Designing a minibinder against a bacterial cupin

The target is a bacterial cupin type-2 domain-containing protein.

Target sequence: MTRARATFTVQIDNDRVKVTQWRFAPGAETGWHRHAMDYVVVPMTTGTLLLETPQGEFESPLQAGVSYMRPTGVEHNVVNANAHEFVFVEIELK

Starting minibinder sequence: GPPTQEEAEELVAEFLAYYEAGASSLPEELRERFRRAAEEAEEAGVDVPIRYNPETGRFRFTLVN

All structures and changes in binding described here are computed predictions, and none has been measured in the laboratory.

The first variant changes the binder's Y to D at position 19 and F to Y at position 61, and is predicted to weaken binding greatly. In the starting design, which serves as the parent, Y19 lies against target T53, F58, R70 and V74 and hydrogen-bonds to H76. The variant has no reliable pose, but a short, charged aspartate probably suits this largely nonpolar site poorly.

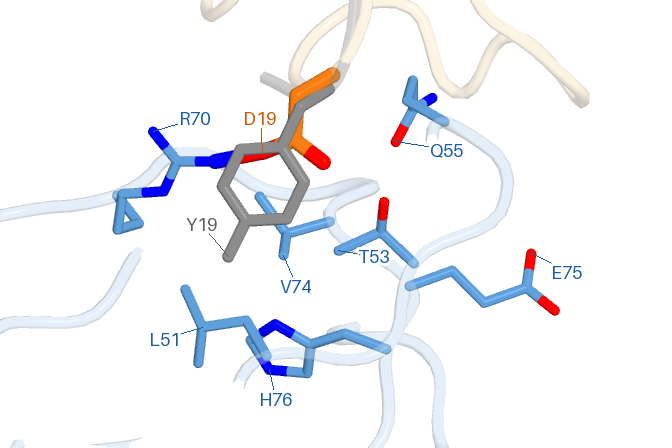
Y to D at position 19 near target T53, V74 and H76, with the old side chain gray, the new one orange and target residues blue. Here and below, any dashes link polar atoms that lie close in one sampled model; the description keeps to bonds found in a majority of the models.

Changing E to W at position 20 and N to L at position 65 is expected to hurt. The parent's E20 forms a salt bridge with target R70, and its N65 hydrogen-bonds to target S60 and the P61 backbone. Neither new side chain can reproduce those bonds, though the variant's placement is too uncertain to show a cause.

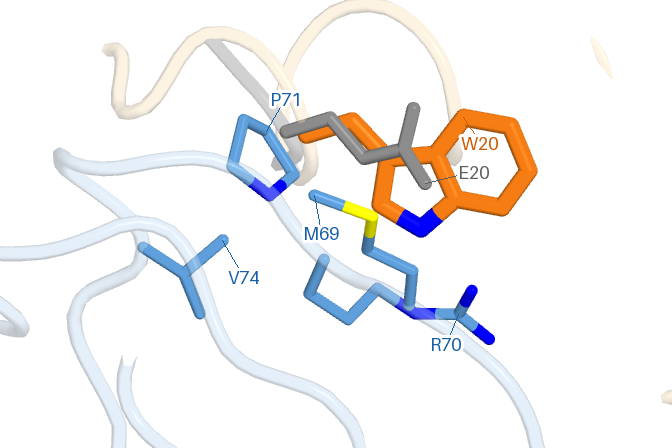
E to W at position 20, beside target R70 and P71.

A variant with L to T at position 16, Y to K at position 18 and L to W at position 26 is a poorer predicted binder. In the parent, L26 rests on target Q55, which binder Y18 only grazes, and L16 has no lasting contact. Without a dependable pose, the loss goes unexplained.

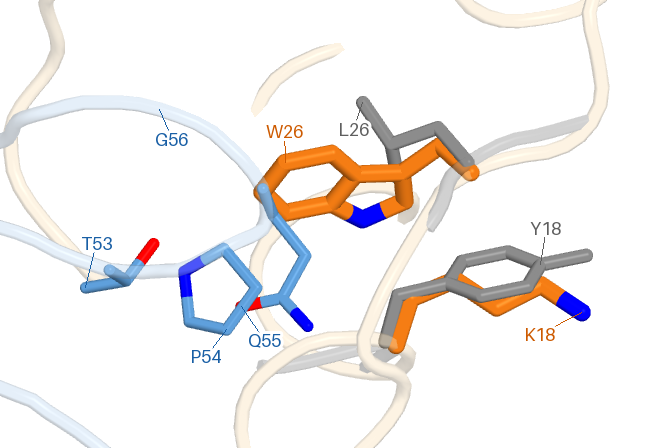
L to W at position 26 and Y to K at position 18, laid onto the parent's pose near target P54 and Q55.

Together, E to S at position 20, R to N at position 60 and F to Y at position 61 are predicted to be very harmful. The parent's E20 pairs with target R70, and its R60 with target E57 and E59. Losing these charge pairs may contribute, but the new complex cannot be modelled with confidence.

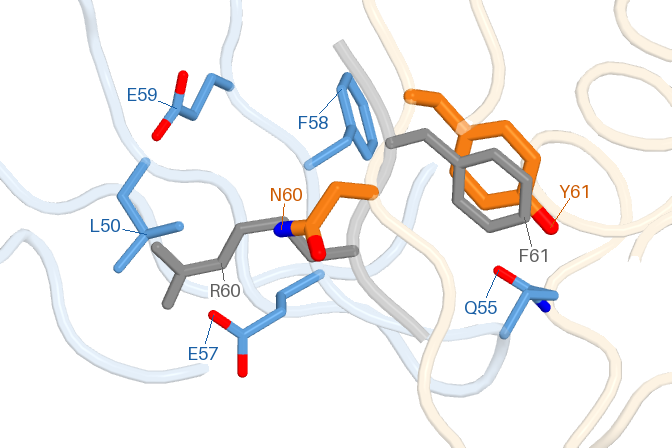
F to Y at position 61 and R to N at position 60, with target E57, F58 and E59.

Predicted binding also falls sharply with Y to I at position 19 and F to L at position 59. No clear pose emerges. Binder F59 bonds to target E57 through its backbone, as leucine also could, so suspicion falls more on the missing ring and hydroxyl of binder Y19.

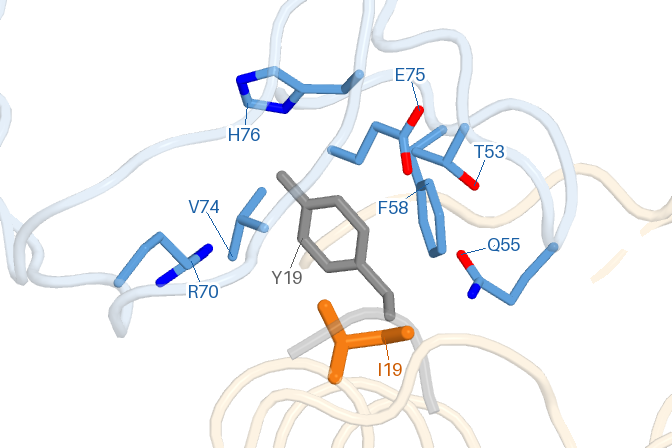
Y to I at position 19, among target T53, F58, V74 and H76.

Combining Y to A at position 18, E to V at position 20 and L to Q at position 63 is expected to give a much weaker binder. The edits remove the charge facing target R70 and put a polar group where leucine lay against target F58. Either could matter, but the variant's contacts are uncertain.

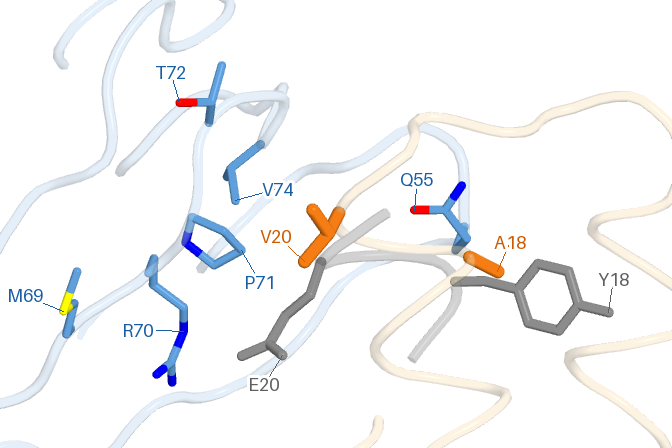
E to V at position 20 and Y to A at position 18, with target Q55, R70 and P71.

Changing F to A at position 15, S to A at position 25 and A to I at position 37 is predicted to strengthen binding greatly. Binder F15 touched target Q55 and F58, whereas A15 touches only F58. Meanwhile, binder L16, Y18 and Y19 gain packing against target F58, Q55 and L51, respectively. Removing the bulky ring may let the first helix settle more closely, although no edit is isolated. Binder A25 just brushes target P54 and Q55, and binder I37 makes no stable contact. This variant becomes the parent.

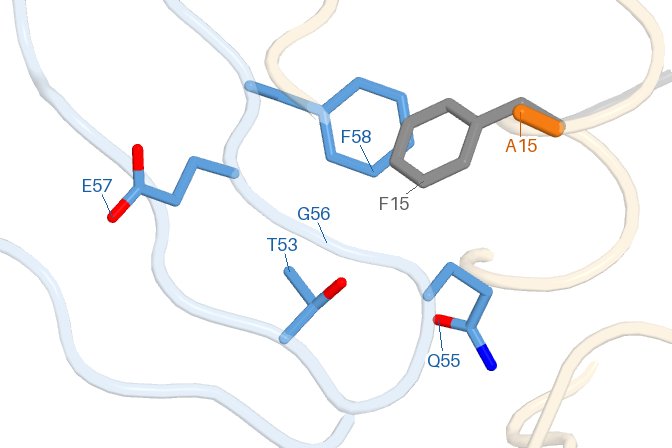
F to A at position 15, near target Q55 and F58.

On its own, L to F at position 63 is predicted to be harmful. The ring keeps leucine's contacts with target F58 and S60 and also reaches L51 and R70, while binder N65 gains hydrogen bonds. These contacts do not explain the loss, and a busier interface need not be a better one.

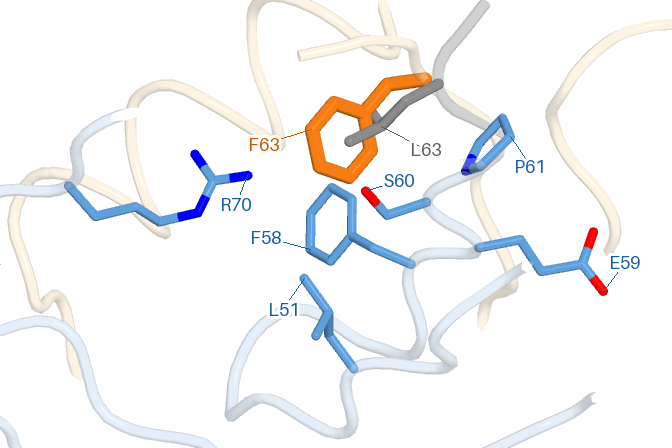
L to F at position 63, with target L51, F58, S60 and R70.

The edit L to F at position 16 is predicted to be harmless but brings no gain. The ring stays on target F58 and reaches R70, which gains packing from binder E20 but loses it from binder Y19. This looks like an even trade, and the parent keeps leucine.

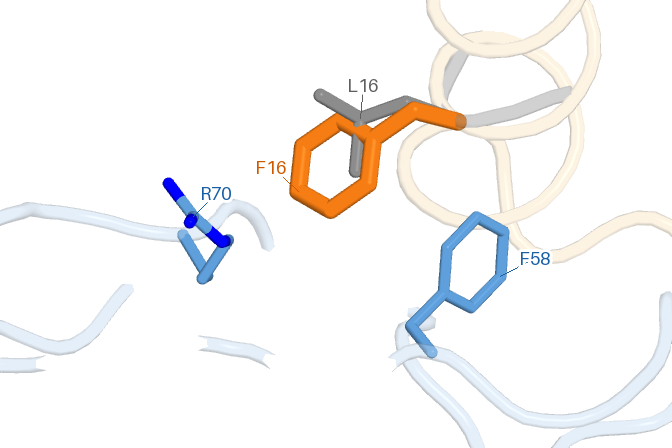
L to F at position 16, beside target F58 and R70.

Changing E to L at position 20 is expected to help. Leucine gives up the salt bridge and instead lies against target R70 as well as P71, while binder Y19 loses touch with R70. Arginine's hydrocarbon stem and proline's ring offer a nonpolar surface, and covering it may be worth more than the charge pair. The edit is carried forward.

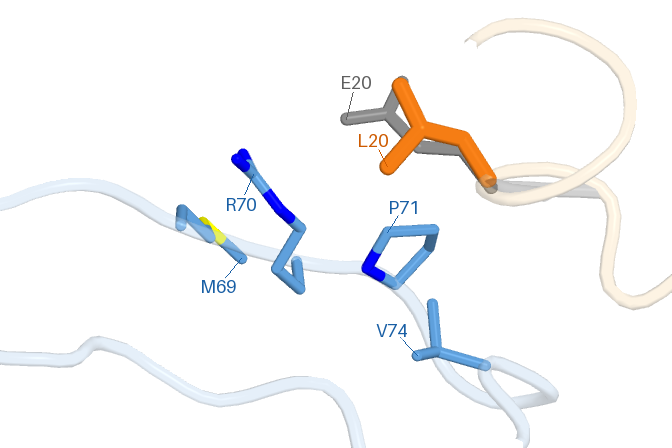
E to L at position 20, beside target R70 and P71.

With L to F at position 16, Y to E at position 18 and L to E at position 20, the variant is a poorer predicted binder. Binder F16 reaches target R70, binder E20 restores the salt bridge to it, and binder E18 still meets target Q55. The restored charge pair apparently does not make up for what is given away.

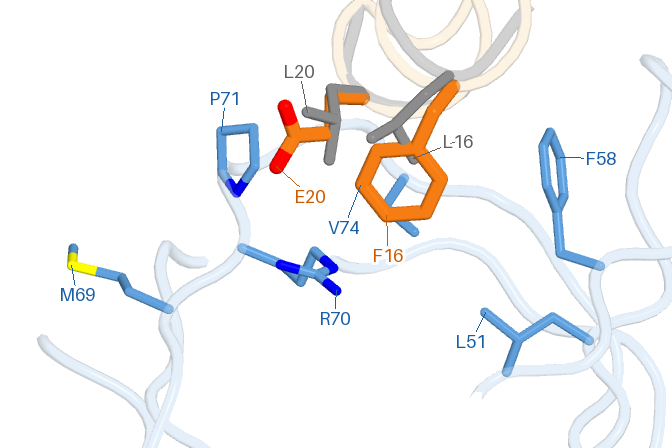
L to E at position 20 and L to F at position 16, with target F58, R70 and P71.

Made alone, Y to E at position 18 is predicted to weaken binding. Contact with target Q55 persists, and the backbone of binder A25 even gains a hydrogen bond to it. A broad, neutral ring probably covers this glutamine better than a carboxylate, which prefers to stay in water.

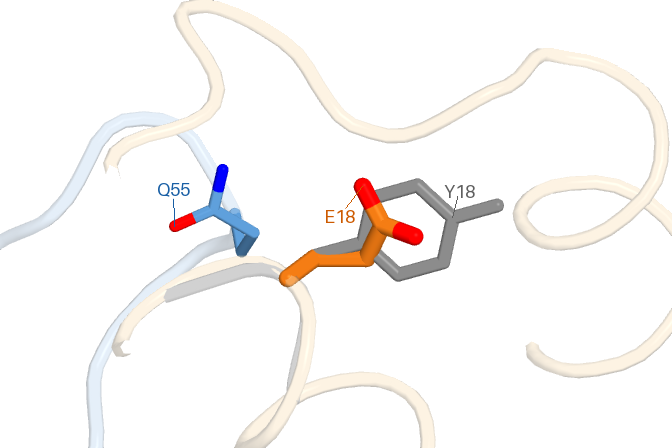
Y to E at position 18, next to target Q55.

Changing Y to W at position 19 and F to A at position 59 is expected to hurt badly. Tryptophan additionally touches target Q55 and R70, but trades the hydrogen bond to target H76 for one to the E75 backbone, and binder L20 loses contact with R70. Binder A59 keeps the backbone bond to target E57. The larger ring may fit poorly, or losing F59 may unsettle the binder's fold.

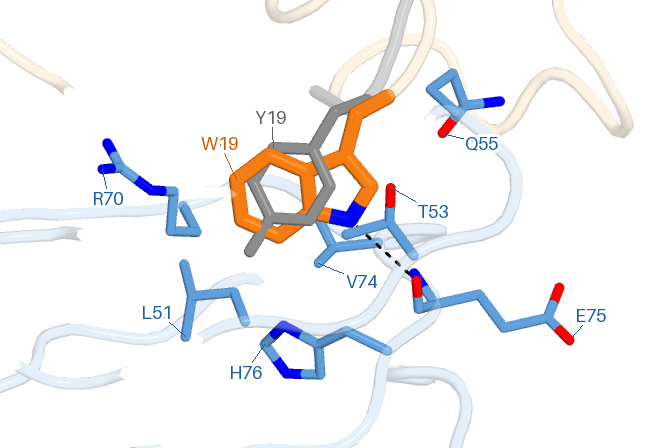
Y to W at position 19, among target L51, V74, E75 and H76.

The variant with L to I at position 20 and F to Y at position 61 is a better predicted binder. Isoleucine retains the contacts with target R70 and P71. Tyrosine keeps the backbone pairing with target E57 and E59 and the packing on F58, adding contact with Q55 and G56 and a hydrogen bond to the Q55 backbone. That bond is a plausible contributor, though the edits are not separated. Both enter the parent, so the earlier losses involving Y61 may reflect its companion edits or the different parent.

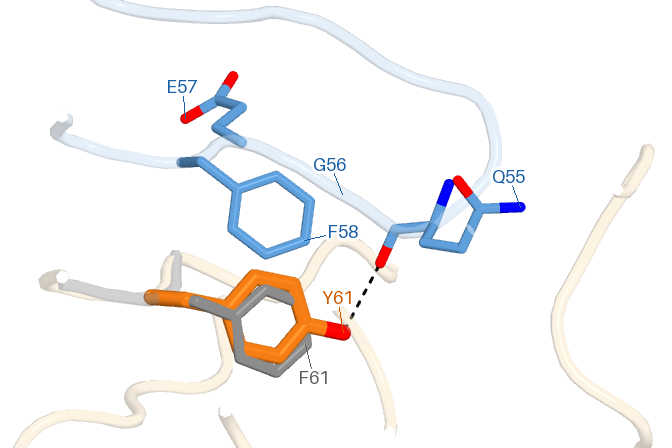
F to Y at position 61, with target Q55, G56, E57 and F58.

A much weaker binder is expected from I to D at position 20, R to N at position 58 and L to W at position 63. Aspartate exchanges packing on target R70 for a salt bridge, asparagine loses the salt bridge to target E57, and tryptophan keeps its backbone bond but leaves target F58 and S60. Any of these could contribute.

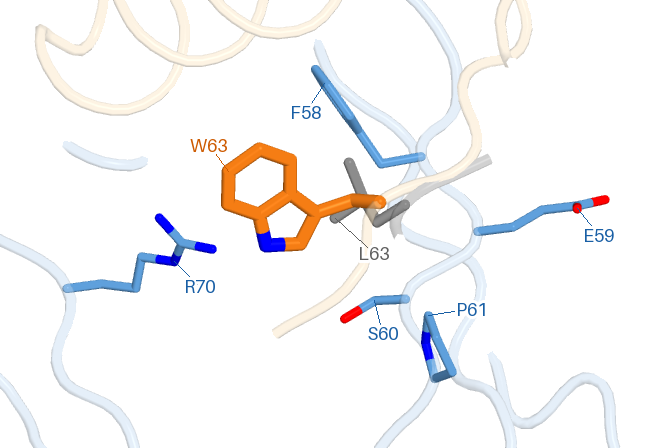
L to W at position 63, near target F58, E59 and S60.

Changing R to K at position 60 and L to V at position 63 is predicted to be harmful. Lysine pairs with target E59 but no longer with E57, which also loses its salt bridge to binder R58. Valine keeps leucine's partners. Arginine's broad tip may span the acidic residues better, though the shorter valine could also pack less well.

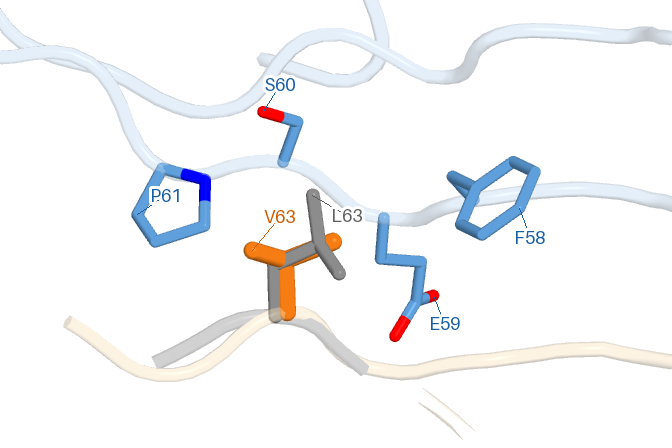
L to V at position 63, near target F58, E59 and S60.

The combination of A to L at position 15 and N to F at position 65 is predicted to weaken binding severely. The parent's A15 sits on target F58 and its N65 on target P61, but the variant cannot be placed reliably. Crowding at position 15 would fit the earlier gain when F15 was replaced, although position 65 may share the blame.

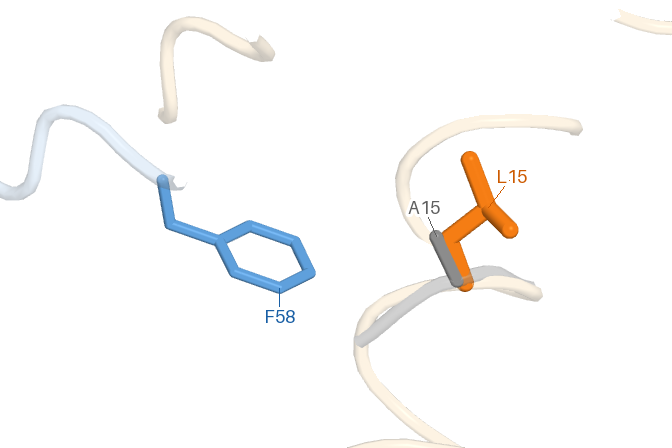
A to L at position 15, beside target F58.

The single edit Y to S at position 61 gives a far poorer predicted binder. Backbone pairing and contact with target F58 survive, but this position's packing on target Q55 and G56 and its hydrogen bond to Q55 vanish. Binder L16 also leaves F58. Strand pairing alone seems insufficient without the ring's reach.

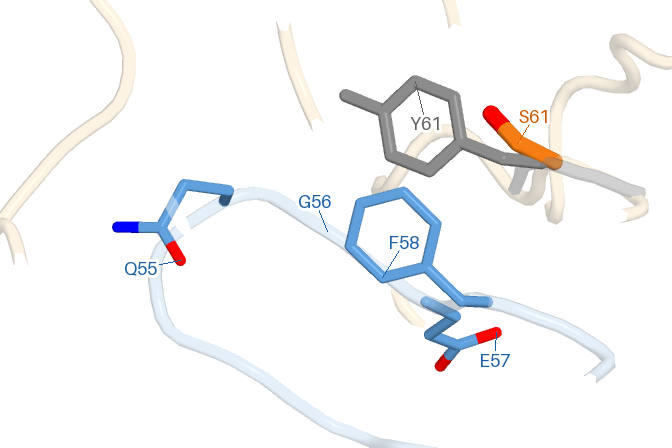
Y to S at position 61, with target Q55, G56, E57 and F58.

Changing V to I at position 12 and Y to I at position 61 is expected to hurt greatly. Binder position 12 loses a faint contact with target F58, and I61, like serine, fails to reach target Q55 and G56. This suggests that hydrophobicity alone cannot stand in for tyrosine.

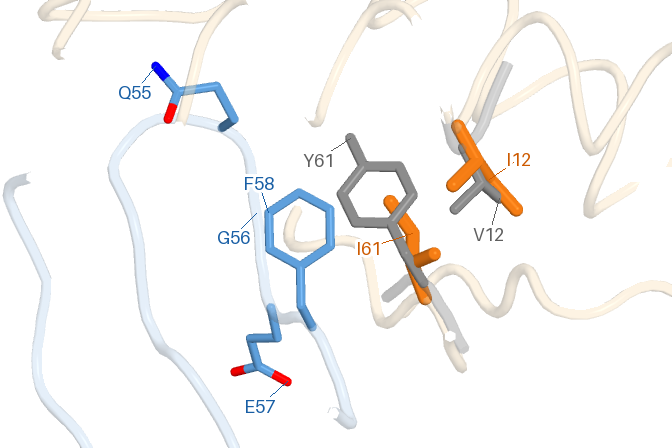
Y to I at position 61 and V to I at position 12, with target Q55, G56 and F58.

The best design carries A15, I20, A25, I37 and Y61, and is expected to be a much stronger binder than the starting design.

Final sequence: GPPTQEEAEELVAEALAYYIAGASALPEELRERFRRIAEEAEEAGVDVPIRYNPETGRFRYTLVN

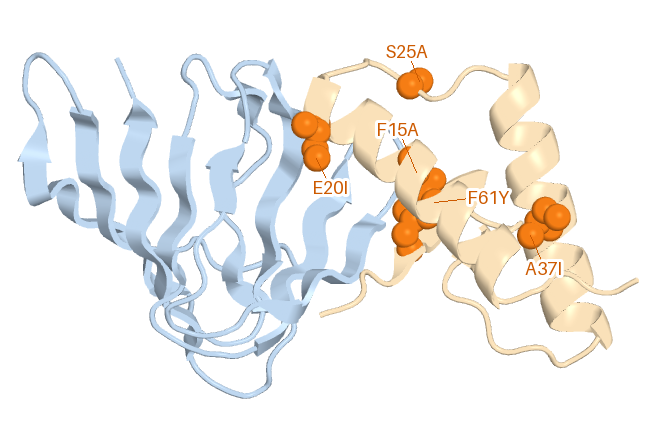
The final complex, with the target pale blue, the binder pale orange and side chains that differ from the start as orange spheres.

The predictions favor a binder that pairs a strand with the backbone of target E57 and E59 and lays a helix across target F58. Along that strand, they favor arginines at positions 58 and 60 facing the target's glutamates, tyrosine at 61 reaching target Q55 and G56, and leucine just beyond at 63. On the helix, they favor a small residue at 15, tyrosine at 18 against target Q55, and tyrosine at 19 among target L51, T53, F58 and V74, hydrogen-bonded to H76. At binder position 20, leucine or isoleucine against target R70 and P71 is preferred to a salt bridge.

Single edits argue against glutamate at binder position 18, serine at 61 and phenylalanine at 63. Combined edits suggest, less firmly, avoiding bulk at 15, replacement of Y19 and loss of the strand's arginines.